The target is an ACT domain-containing protein from the TACK group of archaea, and the sequence used here may cover just one domain. Its binding site combines several β-strands with one face of a helix. The binder is a 113-residue nanobody.

Target sequence: MAAIPKLIDILRKFGTLESLIISDAVTADGERINCVEVKMRMKEGVRIEDLLVLLKMNGFNVESFSKRGLKVKIVVTD

Starting nanobody: EVQLVESGGGVVQPGGSLRLSCVASRIGYYIAIMAWYRQTPGNQRDWLATIDRFGSTTYADSVKGRFTVSRDNAKNTVYLQMNSLRPEDTALYYCRDRLGRYWGQGTLVTVSS

Modelled complex:
Amino acid sequence: MAAIPKLIDILRKFGTLESLIISDAVTADGERINCVEVKMRMKEGVRIEDLLVLLKMNGFNVESFSKRGLKVKIVVTD
Amino acid sequence: EVQLVESGGGVVQPGGSLRLSCVASRIGYYIAIMAWYRQTPGNQRDWLATIDRFGSTTYADSVKGRFTVSRDNAKNTVYLQMNSLRPEDTALYYCRDRLGRYWGQGTLVTVSS
């Protein structure tokens, strides 16, 4: 994913990155695509929905996410 | 690995309607981009429709105008409303996120007189 620096800048506005793993994935249609698995701790008081909106506005697709308290895992493609 | 679980299939007459549901099997997992597929015996799975978390949708030409995908983020559920059903819509229906690794069991829709 060529836009990793931009992704990191956005994510850091919402919390602390714990890991970022870049990989290839294959879609249900057989297309190879780069994806990024992000684990992070959200700042207290911020909403994950605002992060999702900002990611979409900047050309990133959130494929899925999970959360437990402030801990979030997000799978992103561009 | 999280599975998406389909439900709501059944037997209906031609011209009838059904609403299918898709939910994640794991608490704390949230569907962001999800697609509906169907499969008949001996054929590949066909893509039908896609919806993102913000409600933006796309449809295959074969179902446009008859099928509507929608979502309820509060219930973490995605729906497929199927109207004006035809015998050729008889299939096993699946939901799947784009990058999921596994197909579920699906939900069977049978359209017969």
């Amino acid at each position: 994913m060529a836009a990793i620096p931009k992704l990191i800048d956005i994510l850091r506005k919402f919390g602390t990155l714990e890991s970022l793993i870049i990989s290839d994935a294959v879609t249900a249609d057989g297309e190879r695509i780069n994806c990024v698995e992000v684990k992070m701790r959200m700042k207290e008081g911020v909403r994950i929905e605002d992060l999702l909106v900002l990611l979409k506005m900047n050309g990133f697709n959130v494929e899925s996410f999970s959360k437990r308290g402030l801990k979030v895992k997000i799978v992103v493609t561009d | 690995e999280v599975q998406l679980v389909e439900s709501g299939g059944g037997v209906v007459q031609p011209g009838g309607s059904l609403r299918l549901s898709c939910v994640a099997s794991r608490i704390g997992y949230y569907i962001a981009i999800m697609a509906w597929y169907r499969q008949t015996p001996g054929n590949q799975r066909d893509w039908l429709a896609t919806i993102d978390r913000f409600g933006s949708t796309t449809y295959a030409d074969s179902v446009k105008g008859r099928f509507t995908v929608s979502r309820d983020n509060a219930k973490n559920t995605v729906y497929l409303q199927m109207n004006s059903l035809r015998p050729e819509d008889t299939a096993l229906y699946y939901c799947r996120d784009r990058l999921g690794r596994y197909w579920g069991q699906g939900t069977l829709v049978t359209v017969s007189s």

All structures and binding changes described here are computed, with none measured in the lab. Numbering runs sequentially along each chain, without an antibody scheme.

At the start, the binder's CDR1 loop hydrogen-bonds to the backbone of target E63, F65 and K67. CDR2 meets the target helix at L52, V53 and K56, while CDR3 covers the surface around target T27 and E63. Each design modifies the template, meaning the best sequence so far.

## Design 1: glutamate at 32

What does A32→E do in CDR1? It is predicted to be damaging. The alanine rests against target V62 and E63, whereas the variant has no reliable binding pose. Placing an acid beside the acidic E63 is a plausible cause.

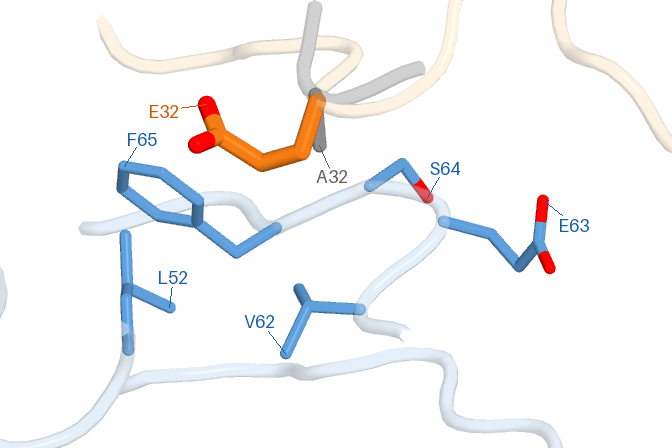
A32→E near target V62, E63 and F65, with the old side chain gray, the new one orange and target residues blue. The close-ups each come from a single predicted structure, whose polar contacts are dashed; the text counts only contacts that most of the models share.

## Design 2: leucine at 32

How does A32→L fare? Predicted affinity is higher, and this becomes the template. Leucine keeps alanine's contacts, reaches target L52 and F65, and makes a backbone hydrogen bond with E63. It probably fills nonpolar space between helix and strand. Contacts also shift elsewhere, including a new salt bridge from binder R101 to target E37.

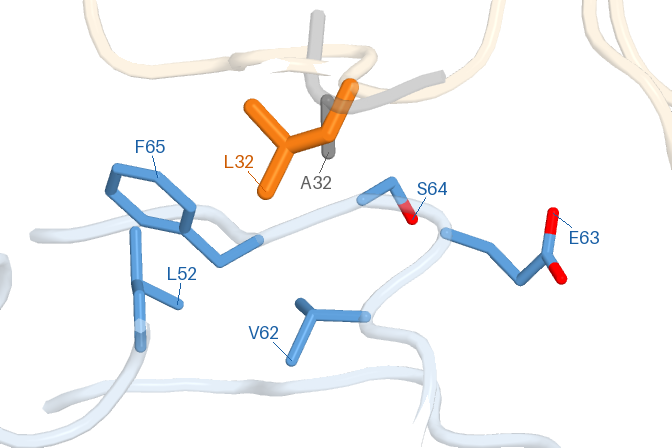
A32→L beside target L52, V62, E63 and F65.

## Design 3: positions 54 and 101

What about F54→L with R101→Q? The calculation strongly disfavors the pair. In the template, F54 lies on target L52, V53 and K56, and R101 pairs with target E37. The variant cannot be placed with confidence, and the loss of either the ring or the charge could be responsible.

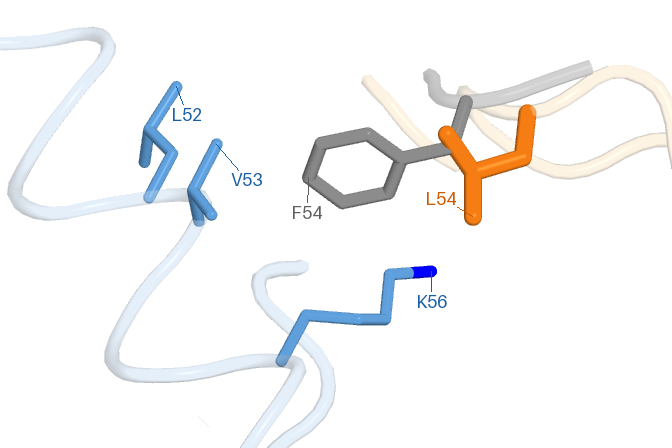
F54→L beside target L52, V53 and K56.

## Design 4: positions 29 and 32

What happens when Y29→F accompanies L32→P? Predicted affinity is much higher, and both replacements enter the template. Without its hydroxyl, ring 29 moves from target S66 to S64. Proline gives up leucine's contacts with target L52 and E63 and sits against V62, S64 and F65. Binder R53 also picks up target F65, and binder L99 reaches A25.

Proline restricts the backbone and may hold CDR1 in a shape that suits the strand, although this design cannot divide the credit.

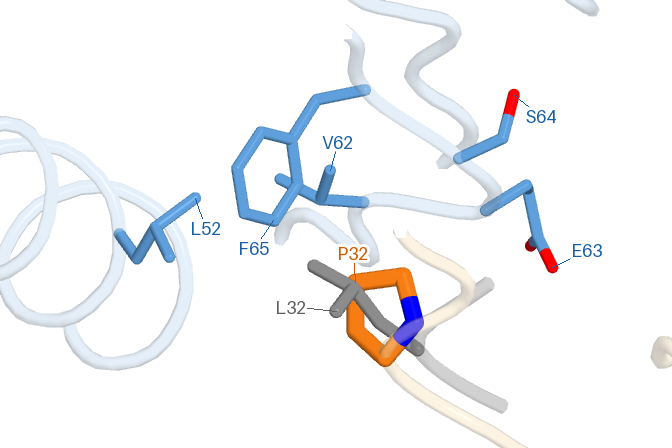
L32→P beside target V62, S64 and F65.

## Design 5: positions 54 and 99

How do F54→T and L99→V perform together? They are predicted to be very damaging. F54 covers the target helix, and L99 touches target A25, I33 and E63. No dependable pose emerges for the variant, perhaps because short, branched side chains cannot reach these surfaces.

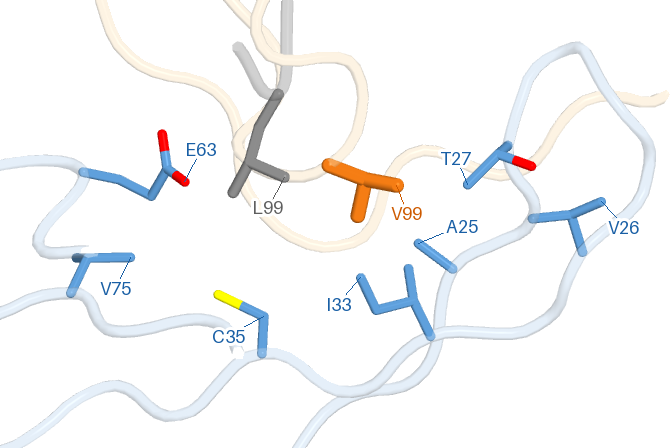
L99→V near target A25, I33, C35 and E63.

## Design 6: serine at 30

What is the effect of Y30→S? Predicted affinity is lower. Both residues touch target F65 and hydrogen-bond to its backbone, so the contacts alone do not explain the drop.

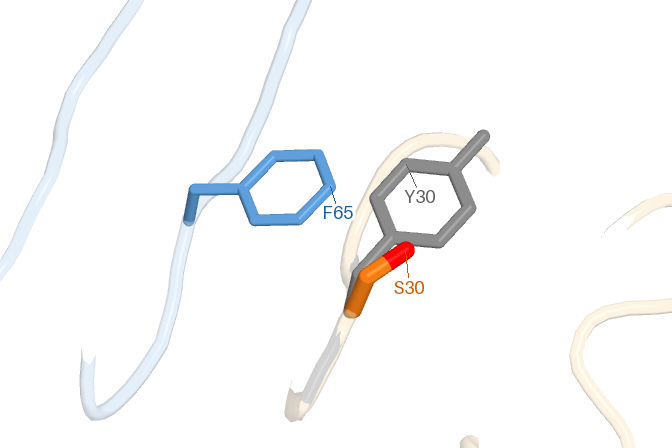
Y30→S beside target F65.

## Design 7: positions 30 and 102

What if Y30→W is paired with Y102→T? This is strongly disfavored by the calculation. Y30 lies against target F65, Y102 has no consistent target partner, and the variant's placement is uncertain. Tryptophan may crowd the strand, or threonine may disturb CDR3.

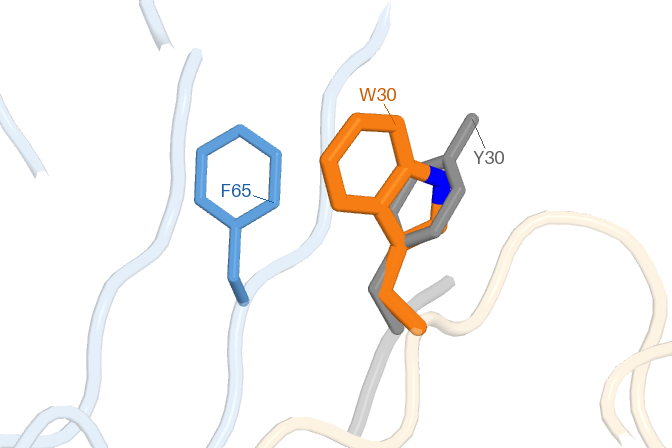
Y30→W beside target F65.

## Design 8: phenylalanine at 102

Does Y102→F make a difference? It is predicted to be tolerated, with about the same affinity, and the template keeps tyrosine. The new ring grazes target S64, which also gains a hydrogen bond with binder R101. Losses elsewhere, including the backbone bond between binder R98 and target A28, may offset this.

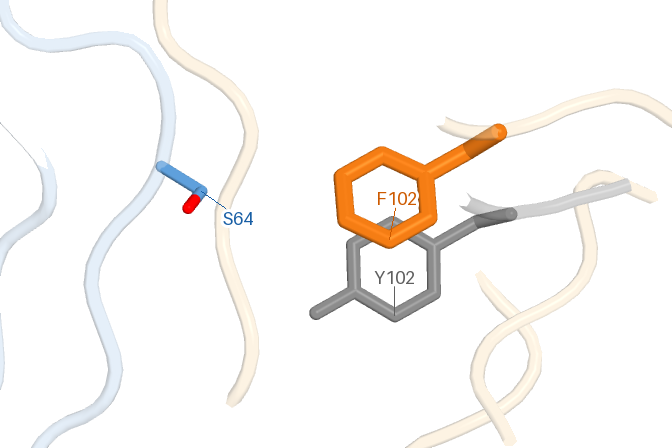
Y102→F near target S64.

## Design 9: positions 29 and 101

Where do F29→V and R101→Y lead? Predicted affinity is much lower. F29 rests on target S64, while R101 in this template only brushes target A25, C35 and V75. With no trustworthy pose for the variant, lost packing at 29 and awkward bulk at 101 both remain possible.

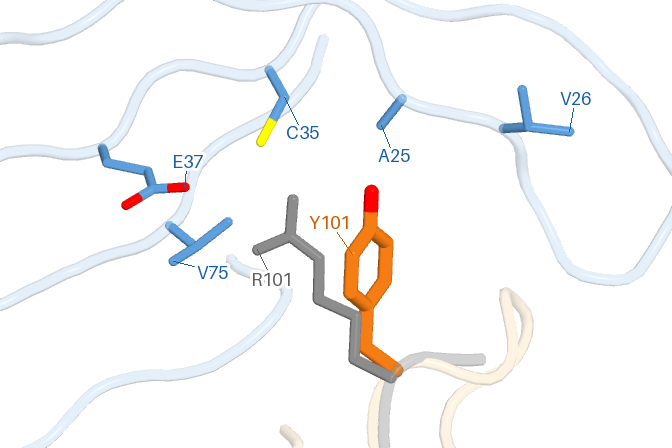
R101→Y near target A25, C35, E37 and V75, with the variant laid onto the earlier design's pose.

## Design 10: positions 54 and 102

What comes of F54→L with Y102→L? The pair is predicted to be highly damaging, and no convincing complex forms in the model. Of the original residues, only F54 steadily touches the target, at L52, V53 and K56. That suggests the helix prefers a broad aromatic face, though F54 has not been replaced alone.

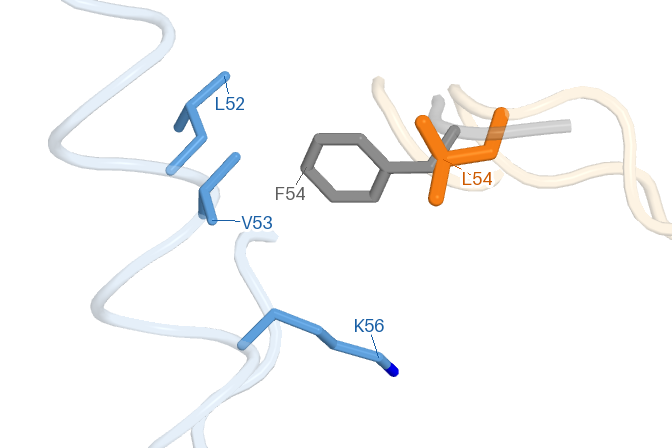
F54→L with target L52, V53 and K56.

## Design 11: positions 52 and 53

How does CDR2 respond to D52→E and R53→Y? The calculation favors the pair, which joins the template. The longer acid preserves the salt bridge to target K56. Tyrosine gives up arginine's bridge to target E49 but still lies on L52 and F65, and binder F54 trades target K56 for E49. A ring may suit this nonpolar patch better than arginine, but either replacement could supply the gain.

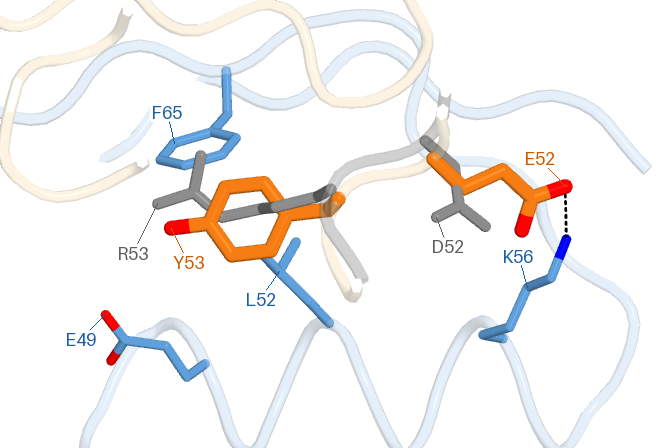
R53→Y and D52→E beside target E49, L52, K56 and F65.

## Design 12: positions 99 and 101

What follows from L99→T and R101→M? Predicted affinity is lower. Residue 99 exchanges target A25 for I33, while methionine settles onto target A25, C35, E63 and V75. However, binder R98 loses its backbone bond to target A28, and binder D97 approaches the like-charged target E63. These costs may outweigh the added packing.

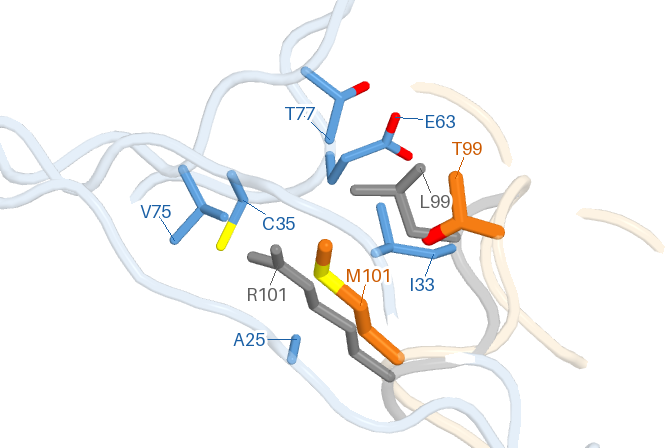
R101→M and L99→T near target A25, I33, C35 and E63, with the old binder laid onto the new pose.

## Design 13: tryptophan at 98

How does R98→W compare with the template? It is predicted to be severely damaging. Arginine forms a salt bridge with target E63, a hydrogen bond with T77 and a backbone bond with A28. Tryptophan offers only a hydrogen bond to E63, and the A28 bond passes to binder L99. Binder D97 again nears E63, so poorer charge pairing is a likely explanation.

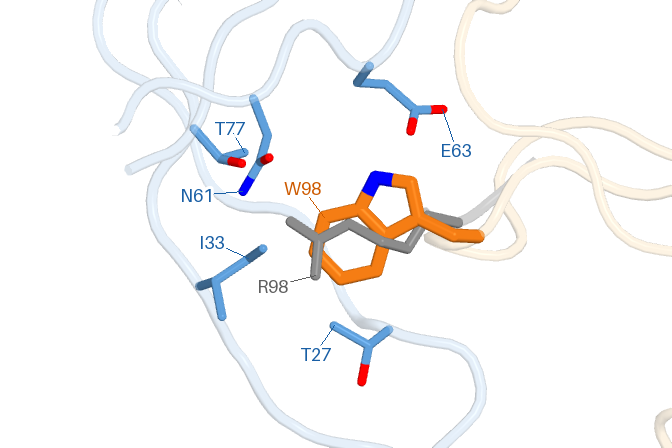
R98→W beside target T27, N61, E63 and T77.

## Design 14: revisiting 29 and 101

What if F29→Y restores the hydroxyl, alongside R101→I? The combination is disfavored by the calculation. Ring 29 leaves target S64 and only skims F65 and S66. Isoleucine sits more firmly on target A25 than arginine does, but binder R98 loses its A28 backbone bond and its packing against E63. Either loop could account for the decline.

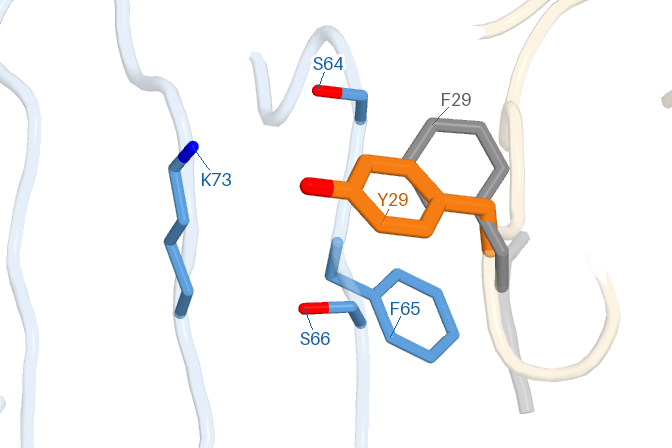
F29→Y near target S64, F65 and S66.

## Design 15: positions 30 and 53

What do Y30→L and Y53→F do together? Predicted affinity is lower. Leucine retains the contacts with target F65, but residue 53 keeps only target L52. Binder P32 also loses target S64 and F65, suggesting a looser fit along the strand.

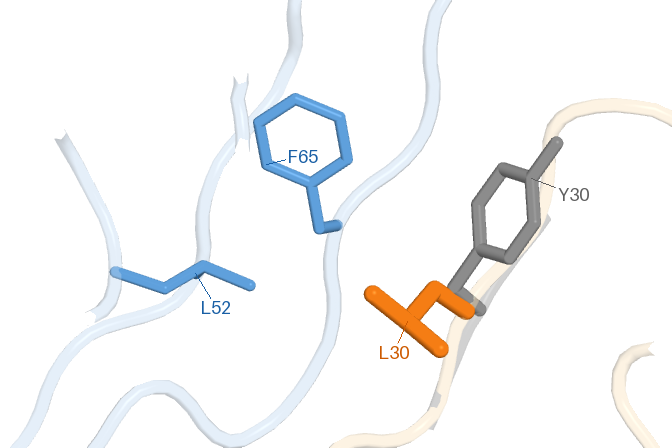
Y30→L near target L52 and F65.

## Design 16: valine at 32

Can P32→V stand in for proline? The replacement is predicted to be damaging. Valine keeps target V62, S64 and F65 and adds packing and a backbone bond with E63, so lost contacts are no explanation. Proline's rigidity may be worth more than the extra bond.

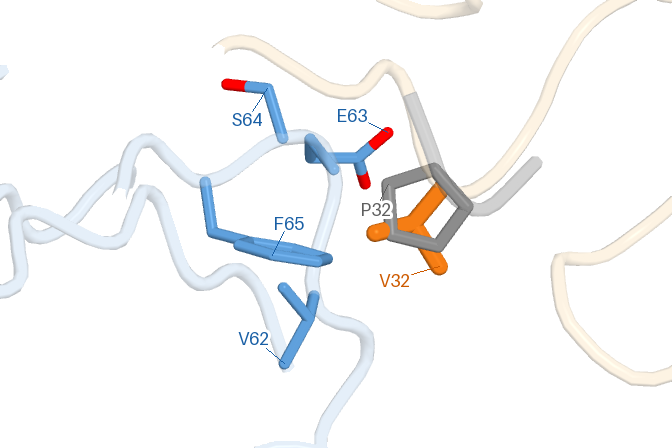
P32→V beside target V62, E63, S64 and F65.

## Design 17: leucine at 53

What does Y53→L change? It is disfavored by the calculation. Tyrosine spans target L52 and F65, whereas leucine hardly reaches L52, and binder F54 loses target E49. Reach and shape seem to matter here beyond simple hydrophobicity.

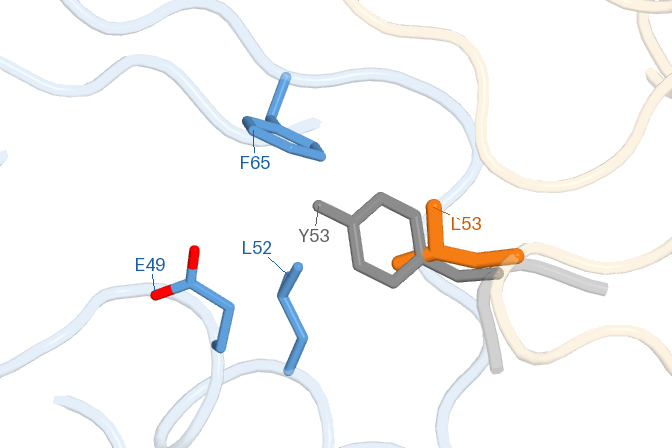
Y53→L near target E49, L52 and F65.

## Design 18: positions 31 and 33

How do I31→A and I33→F fare? Predicted affinity is much lower. Residue 31 lightly touches target E63 and S64 either way. Binder I33 rests on target N61, but phenylalanine finds no stable partner, and binder R98 loses its bond to target A28. The ring may fit poorly, though alanine could also weaken the loop's internal support.

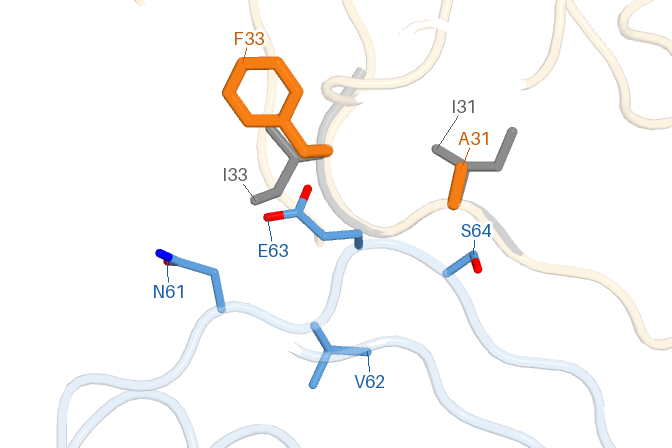
I31→A and I33→F beside target N61, V62, E63 and S64.

## What this target wants

The best overall is design 11, with much higher predicted affinity than the start and a confidently modelled interface. Its net replacements are Y29→F, A32→P, D52→E and R53→Y.

Final nanobody: EVQLVESGGGVVQPGGSLRLSCVASRIGFYIPIMAWYRQTPGNQRDWLATIEYFGSTTYADSVKGRFTVSRDNAKNTVYLQMNSLRPEDTALYYCRDRLGRYWGQGTLVTVSS

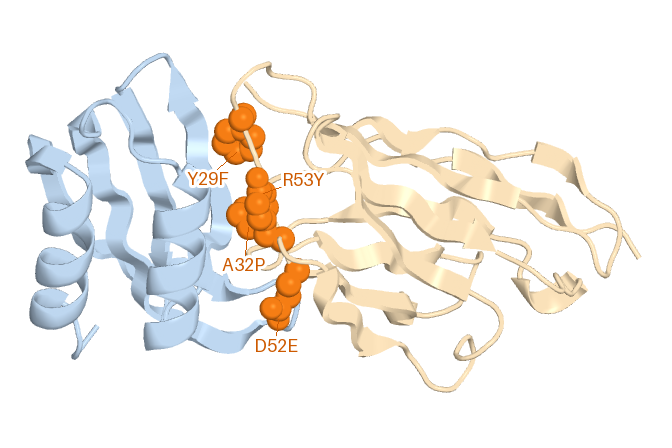
The final complex, with the target pale blue, the binder pale orange and side chains that differ from the start as orange spheres.

Along the target strand from N61 to K67, the predictions favor backbone pairing through binder G28 and Y30, supported by close packing. That means phenylalanine at 29, tyrosine at 30, rigid proline at 32 and isoleucine at 33.

At the helix, they favor an acid at binder 52 facing target K56, with aromatic Y53 and F54 covering target L52, V53 and nearby F65. In CDR3, they favor the positive charge of R98 against target E63, with nonpolar L99 alongside. Binder 102 accepts either tyrosine or phenylalanine.

Single replacements argue against glutamate at binder 32, valine in place of its proline, serine at 30, leucine at 53 and especially tryptophan at 98. The predictions also discourage shrinking F54 or L99, enlarging I33 and replacing R101, although that evidence comes only from paired replacements.